# Side-chain swaps in a nanobody designed against a DUF433 protein

The target, a bacterial DUF433 domain-containing protein or possibly one domain of it, had this sequence: MSISIVAEPAPLTVDADGVIRVGGTRVTLDTIVAAFLDGATAEEIAQQYPSLDLADIYAAISYYLRHRPEVEAYLQQRRRLAEEVRRENERRFAPHGVRARLLARRQRRG

The starting nanobody (VHH) was: QVQLQESGGGLVQAGGSLRLSCATSTHISDIHIVAWFRQAPGKEREFVAVLLPRLELTDYANSVKNRFTISRDNAKNTVYLQMNSLKPEDTAVYYCAATKRENYSLKVEAFDNWGQGTQVTVSS

The site combined a strand-and-loop stretch of the target, from L12 to I20, with a helical surface from Y63 to Q77. In the nanobody's CDR2, L57 lay against target L12, I20 and Y63, with L55 against E70 and V71. Binder E56 hydrogen-bonded to target H67, and binder D59 to the backbone of V14. In CDR3, Y104 rested among target G18, Y74 and Q77, L106 covered V14 and A16, and K107 formed a salt bridge with D17. Numbering is sequential along each chain and follows no antibody scheme.

All structures and binding outcomes here were predicted, with no affinity measurements behind them. Each step made two swaps in the baseline, meaning the best design up to that point, and was compared with it.

## Step 1. D59F and Y104H

With D59F and Y104H, the nanobody was predicted to bind far worse, and neither swap was kept. It could no longer be placed reliably on the target. Phenylalanine lacks the polar group of D59, which had bonded to the target's V14 backbone, while histidine offers less ring surface than tyrosine to target G18, Y74 and Q77. Either loss could have been responsible.

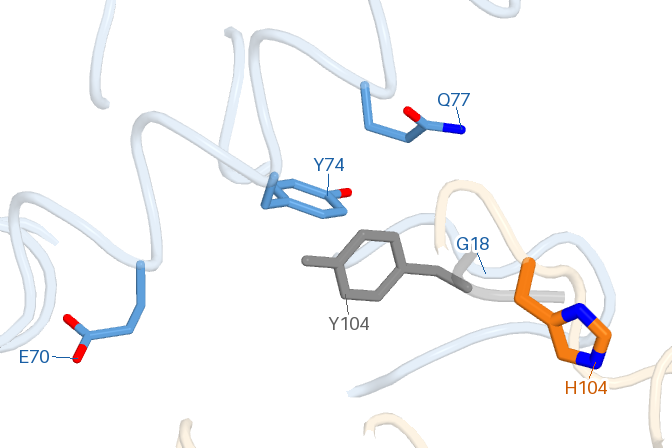
Y104H laid onto the earlier pose near target G18, E70, Y74 and Q77, with the old side chain gray, the new one orange and target residues blue. Only one of the repeated predictions is pictured each time, with dashes for its possible hydrogen bonds; the text counts only contacts that most of the models share.

## Step 2. S105L and K107R

S105L and K107R made predicted binding much weaker, so the baseline stood. Leucine rested against target D17, which serine had only grazed, and arginine preserved the salt bridge to it. Binder Y104 gained a backbone hydrogen bond with target G18, but E56 lost target H67 and L106 lost target V14. A greasy side chain beside a charged loop may have been a poor match.

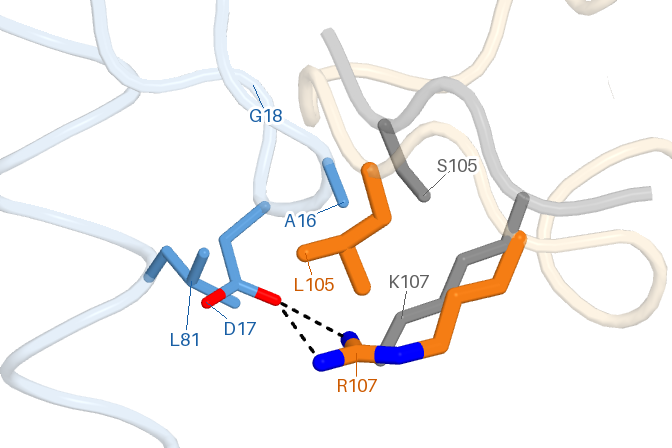
S105L and K107R with target A16, D17, G18 and L81.

## Step 3. L57F and Y104E

The variant carrying L57F and Y104E was predicted to bind far worse and was discarded. No dependable binding arrangement emerged. Phenylalanine may have been too bulky for leucine's place among target L12, I20 and Y63, and glutamate put a charge where an aromatic ring had met target Y74.

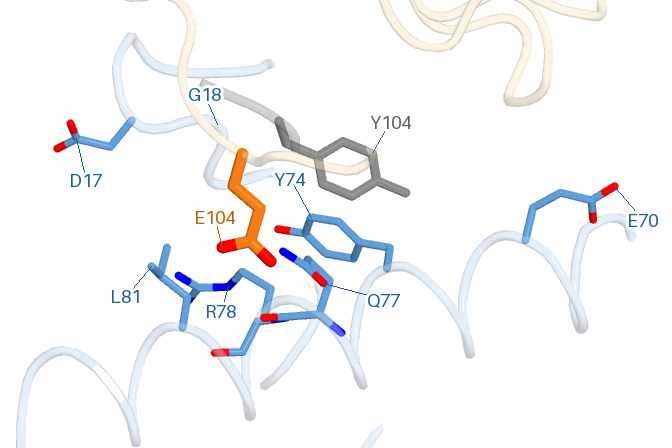
Y104E laid onto the earlier pose, with target D17, G18, E70, Y74, Q77, R78 and L81.

## Step 4. R54G and E102L

After R54G and E102L, predicted binding was far weaker, and the starting design remained the baseline. Binder R54 had only brushed target H67 and E70, and glycine still brushed E70. Position 102 kept its hydrogen bond to target Q77, which came from the backbone. These small differences did not explain the drop.

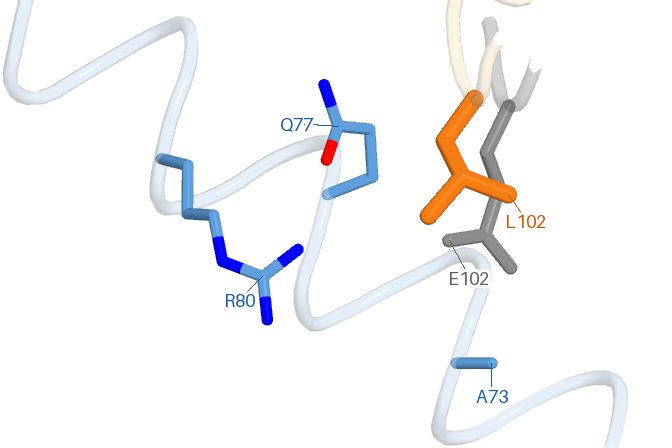
E102L beside target A73, Q77 and R80.

## Step 5. L52S and L55I

L52S and L55I gave a design predicted to bind much worse, which was set aside. Its position on the target was uncertain. Binder L52 had been at the fringe of target V14, whereas L55 had lain on target E70 and V71 and bonded through its backbone to Y63. Isoleucine branches closer to the backbone and might have disturbed that fit, although serine also removed nonpolar bulk.

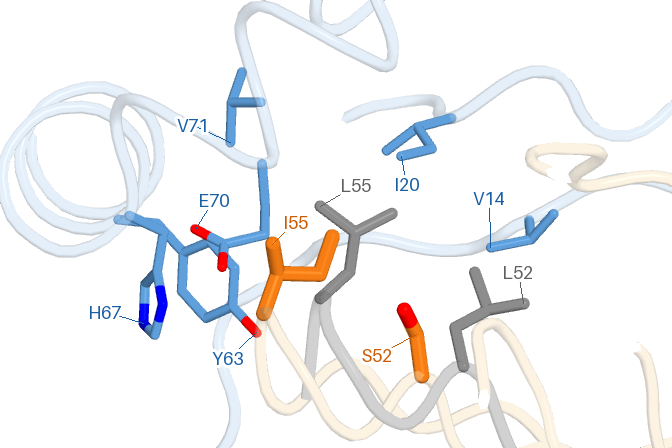
L55I and L52S with target V14, I20, Y63, H67, E70 and V71.

## Step 6. L57I and L106F

Combining L57I with L106F left predicted binding far weaker, and the baseline was unchanged. Isoleucine kept leucine's target partners, and phenylalanine added target D15 to its contacts with V14 and A16. Binder L52, Y104 and S105 also gained interactions, while E56 lost its hydrogen bond to target H67. That loss may have mattered, but a broader set of contacts clearly did not ensure a better prediction.

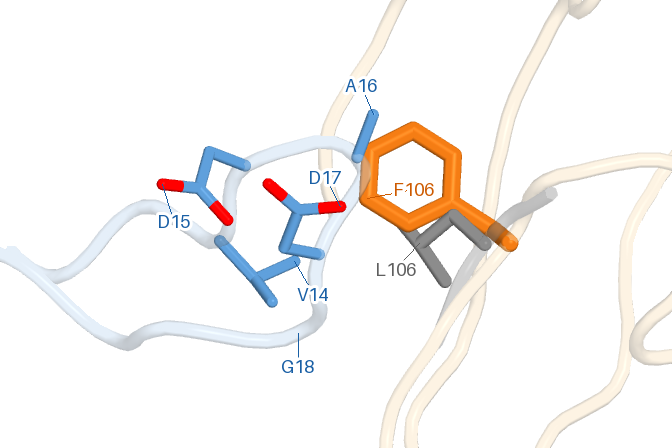
L106F against target V14, D15, A16, D17 and G18.

## Step 7. D59Q and K107R

With D59Q and K107R, the nanobody was predicted to bind better and became the baseline. Glutamine, like aspartate, lay against target T13 and bonded to the V14 backbone. Arginine held the salt bridge with target D17 and also leaned on A16, while binder S105 gained a hydrogen bond to the A16 backbone. A closer fit around this loop may have helped. K107R had also appeared in step 2, which cast suspicion on S105L there.

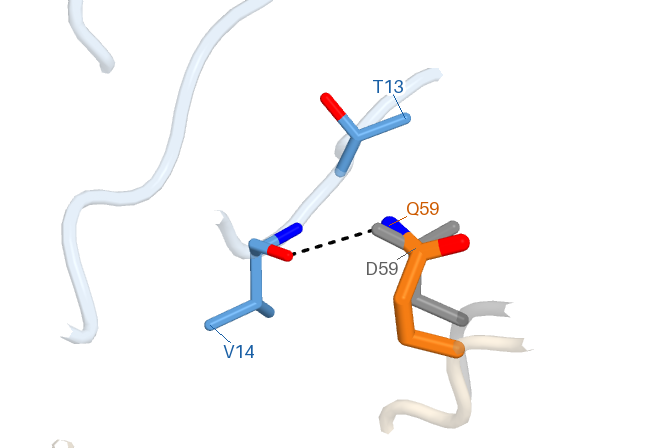
D59Q beside target T13 and V14.

## Step 8. L52F and E102L

L52F and E102L made predicted binding stronger, and both were carried forward. Phenylalanine settled against target V14, which leucine had scarcely reached. Position 102 kept its backbone bond to target Q77 but gave up the salt bridge that glutamate made with R80 in the baseline. Binder Y104 gained a hydrogen bond to the target's Y74 backbone, and L55 lost contact with target V71. Better burial of V14 was a plausible cause, though neither swap was tested alone.

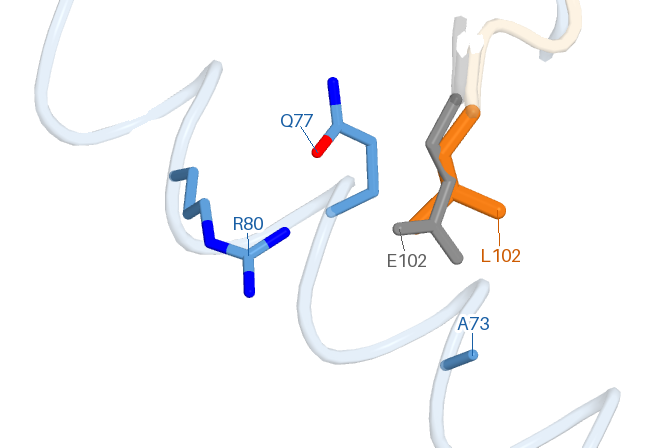
E102L with target A73, Q77 and R80.

## Step 9. F52Y and L55E

The pair F52Y and L55E was predicted to bind far worse and was dropped. The complex had no trustworthy geometry. Tyrosine added a hydroxyl to the ring that had covered nonpolar target V14, and glutamate brought a negative charge to a position beside target E70. Both were potentially unfavorable pairings.

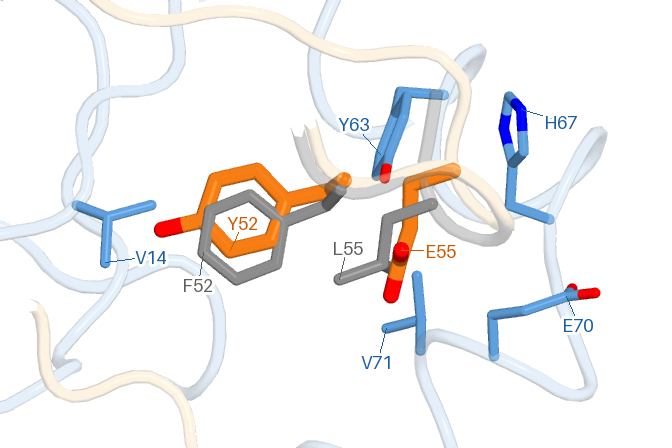
L55E and F52Y laid onto the earlier pose, with target V14, Y63, H67, E70 and V71.

## Step 10. I33K and T58I

Predicted binding was stronger after I33K in CDR1 and T58I in CDR2, and this design became the baseline. Neither position touched the target consistently before or after, so the contacts offered no explanation. An indirect effect on the nanobody's loops was possible.

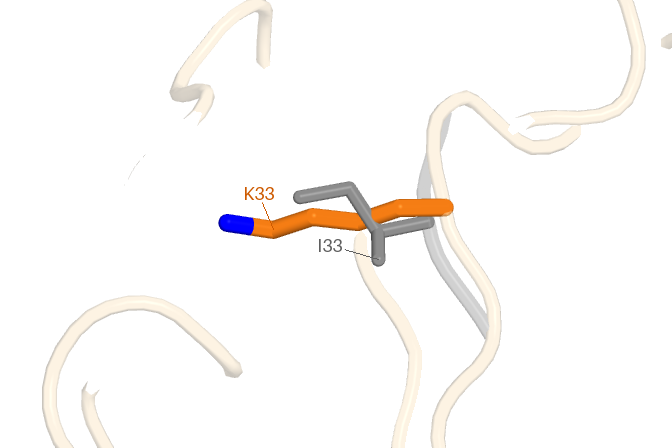
I33K, with no target residue close enough to be drawn.

## Step 11. Q59D and R107K

Q59D and R107K left predicted binding about the same, and the baseline kept glutamine and arginine. Aspartate made the same contacts with target T13 and V14, and lysine maintained the D17 salt bridge without resting on A16. Binder L57 traded target Y63 for V14. Undoing step 7 thus cost little in this background, suggesting that the shared hydrogen bond and salt bridge mattered more than the exact residues.

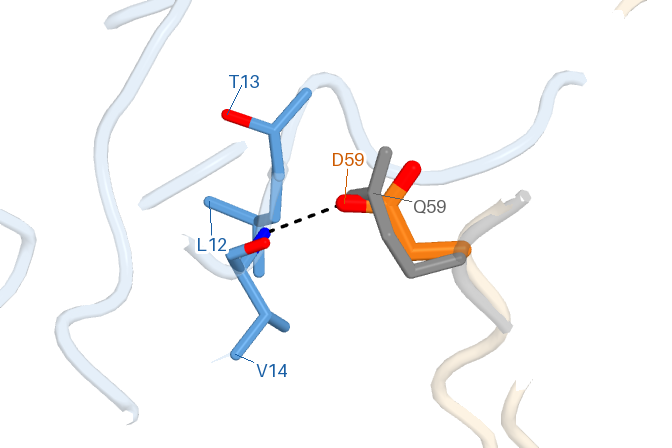
Q59D beside target L12, T13 and V14.

## Step 12. F52I and L57V

With F52I and L57V, predicted binding was much weaker, and neither was retained. Position 52 lost its hold on target V14. Valine only skimmed target V14 and Y63, where leucine had sat firmly on L12 and Y63. Binder L55 regained target V71, but Y104 lost its bond to the Y74 backbone. Both smaller side chains seemed to leave the hydrophobic patch underfilled.

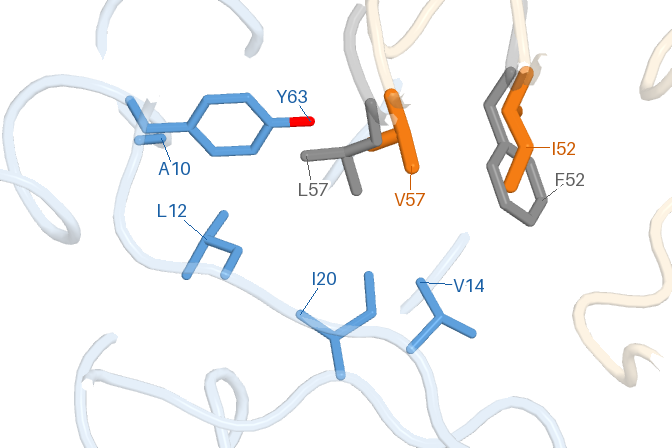
L57V and F52I with target A10, L12, V14, I20 and Y63.

## Step 13. E56Q and Y104K

The design with E56Q and Y104K was predicted to bind far worse, leaving the baseline in place. Its docking was unresolved. Glutamine could in principle still have bonded to target H67, whereas lysine could not reproduce tyrosine's flat surface against target G18, Y74 and Q77. The missing ring was therefore the likelier cause.

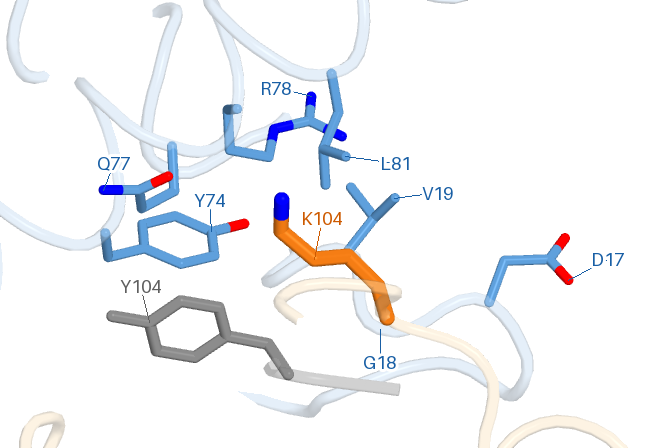
Y104K with target D17, G18, V19, Y74, Q77, R78 and L81.

## Step 14. R54G and R107K

R54G and R107K produced little change in predicted binding and were not adopted. Position 54 stayed at the margin of target H67 and E70, and lysine again kept the D17 salt bridge while losing A16. Binder L55 picked up target V71, and E56 settled against H67. R54 appeared dispensable here. Since E102L had also been accepted in step 8, the drop in step 4 may have depended on that pairing or its background.

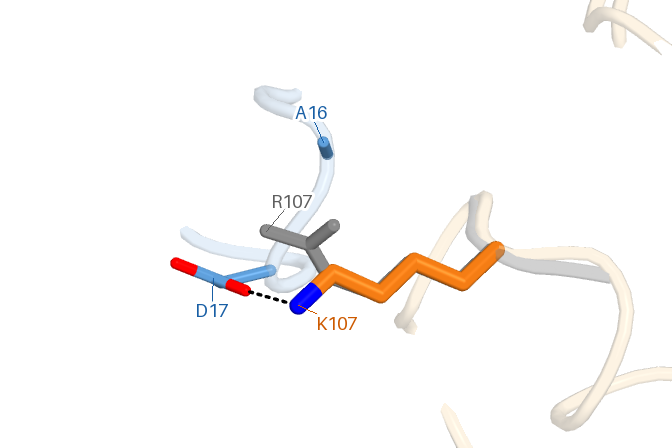
R107K beside target A16 and D17.

## Step 15. L55V and L57I

L55V and L57I yielded far weaker predicted binding, and the baseline kept its leucines. Valine preserved the contacts with target Y63 and E70, but isoleucine left L12 and only grazed V14, I20 and Y63. Binder E56 lost its bond to target H67, and Y104 lost both Q77 and its bond to the Y74 backbone. New contacts of binder L102 with target A73 and Y104 with I20 suggested that the nanobody had shifted.

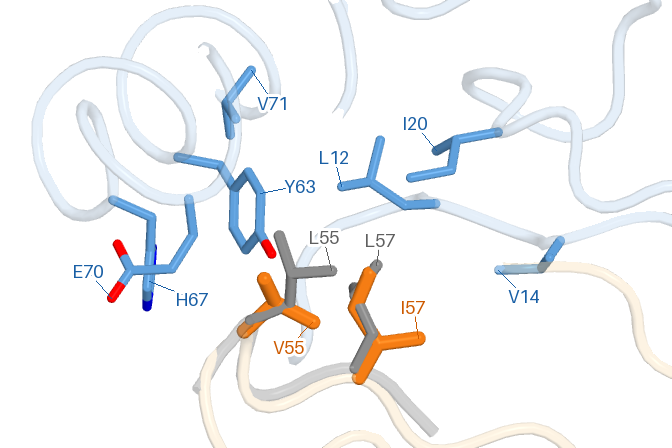
L55V and L57I with target L12, V14, I20, Y63, H67, E70 and V71.

## Step 16. L55Q and L57I

Pairing L55Q with L57I gave another design predicted to bind far worse, and it was not kept. Glutamine retained the contacts with target Y63 and E70, while isoleucine held Y63 but lost L12. The gains and losses elsewhere matched step 15. Because the same pattern arose with quite different residues at 55, the shared L57I was a suspect, although the absence of L55 was shared too.

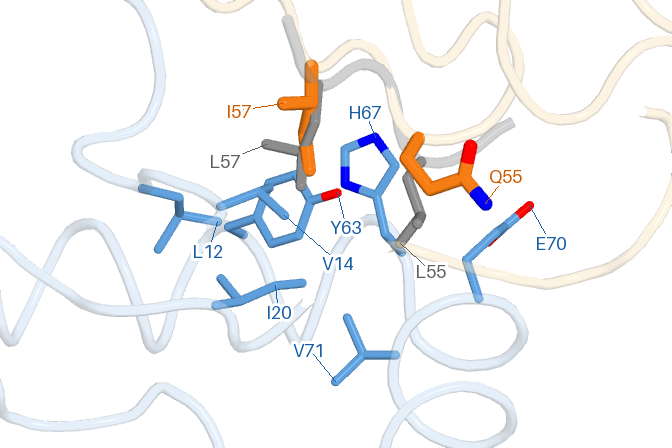
L55Q and L57I with target L12, V14, I20, Y63, H67, E70 and V71.

## Step 17. F52Y and L55I

After F52Y and L55I, the nanobody was predicted to bind much worse, and the baseline stayed. No credible complex was obtained. The swaps altered the ring against target V14 and the branching of the side chain against target E70. Each had already featured in a variant that could not be placed, so their effects remained inseparable.

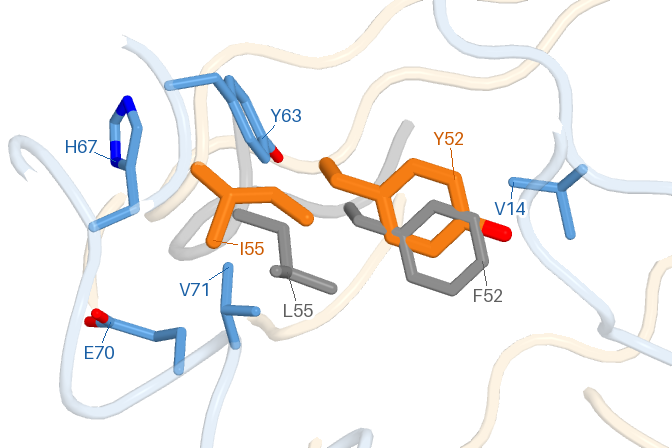
L55I and F52Y with target V14, Y63, H67, E70 and V71.

## Step 18. L55I and Y104D

Predicted binding was far weaker with L55I and Y104D, and both were rejected. The binding mode was again uncertain. Isoleucine changed the shape presented to target E70, and short, charged aspartate seemed unlikely to span target G18, Y74 and Q77 as tyrosine had.

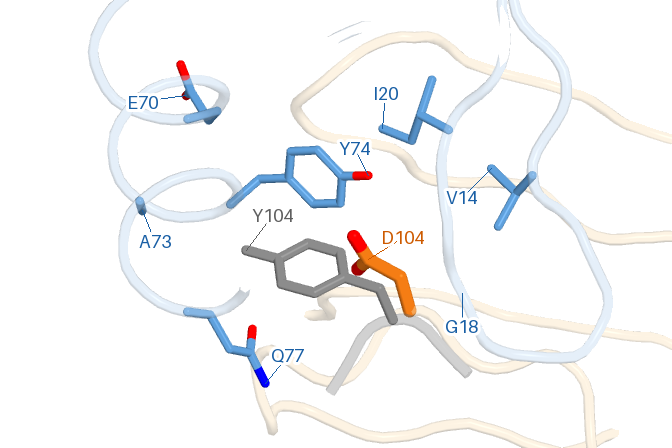
Y104D with target V14, G18, I20, E70, A73, Y74 and Q77.

## The resulting design and what the target favored

The best design overall came from step 10 and carried I33K, L52F, T58I, D59Q, E102L and K107R. It was predicted to bind far better than the start, with a confidently modelled interface.

Its sequence was: QVQLQESGGGLVQAGGSLRLSCATSTHISDIHKVAWFRQAPGKEREFVAVLFPRLELIQYANSVKNRFTISRDNAKNTVYLQMNSLKPEDTAVYYCAATKRLNYSLRVEAFDNWGQGTQVTVSS

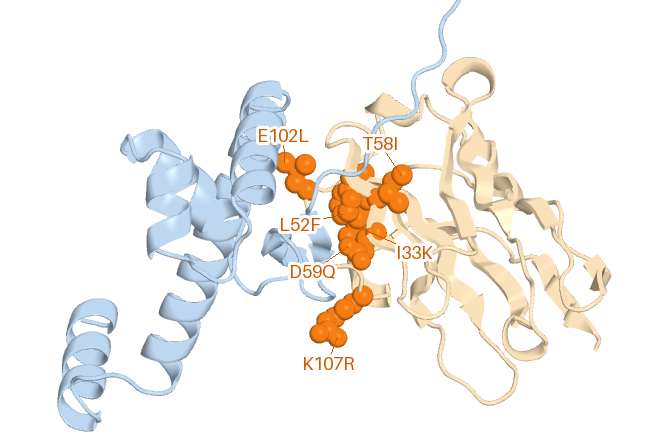
The whole final complex, with the target pale blue, the binder pale orange and side chains that differ from the start as orange spheres.

Since swaps always came in pairs, preferences at single positions remained inferences. In CDR2, the predictions favored well-fitted hydrophobic side chains: F52 on target V14, L55 beside E70 with its backbone bonded to Y63, and L57 on L12 and Y63. Every variant replacing either leucine was predicted to bind far worse, even with isoleucine or valine, so shape appeared to matter as well as hydrophobicity. On the polar side, they favored keeping E56 bonded to target H67, with glutamine or aspartate at 59 to meet the V14 backbone.

In CDR3, the predictions favored Y104 among target G18, Y74 and Q77, since no variant with histidine, glutamate, lysine or aspartate there could be placed reliably. The target's A16–D17 loop was best matched by small, polar S105, by L106 with its backbone bond to A16, and by arginine or lysine at 107 to pair with D17. Position 102 reached target Q77 through its backbone and did not need a charge. The changes to avoid, on these predictions, were reshaping the CDR2 leucines, replacing Y104 and adding bulk at 105 or 106.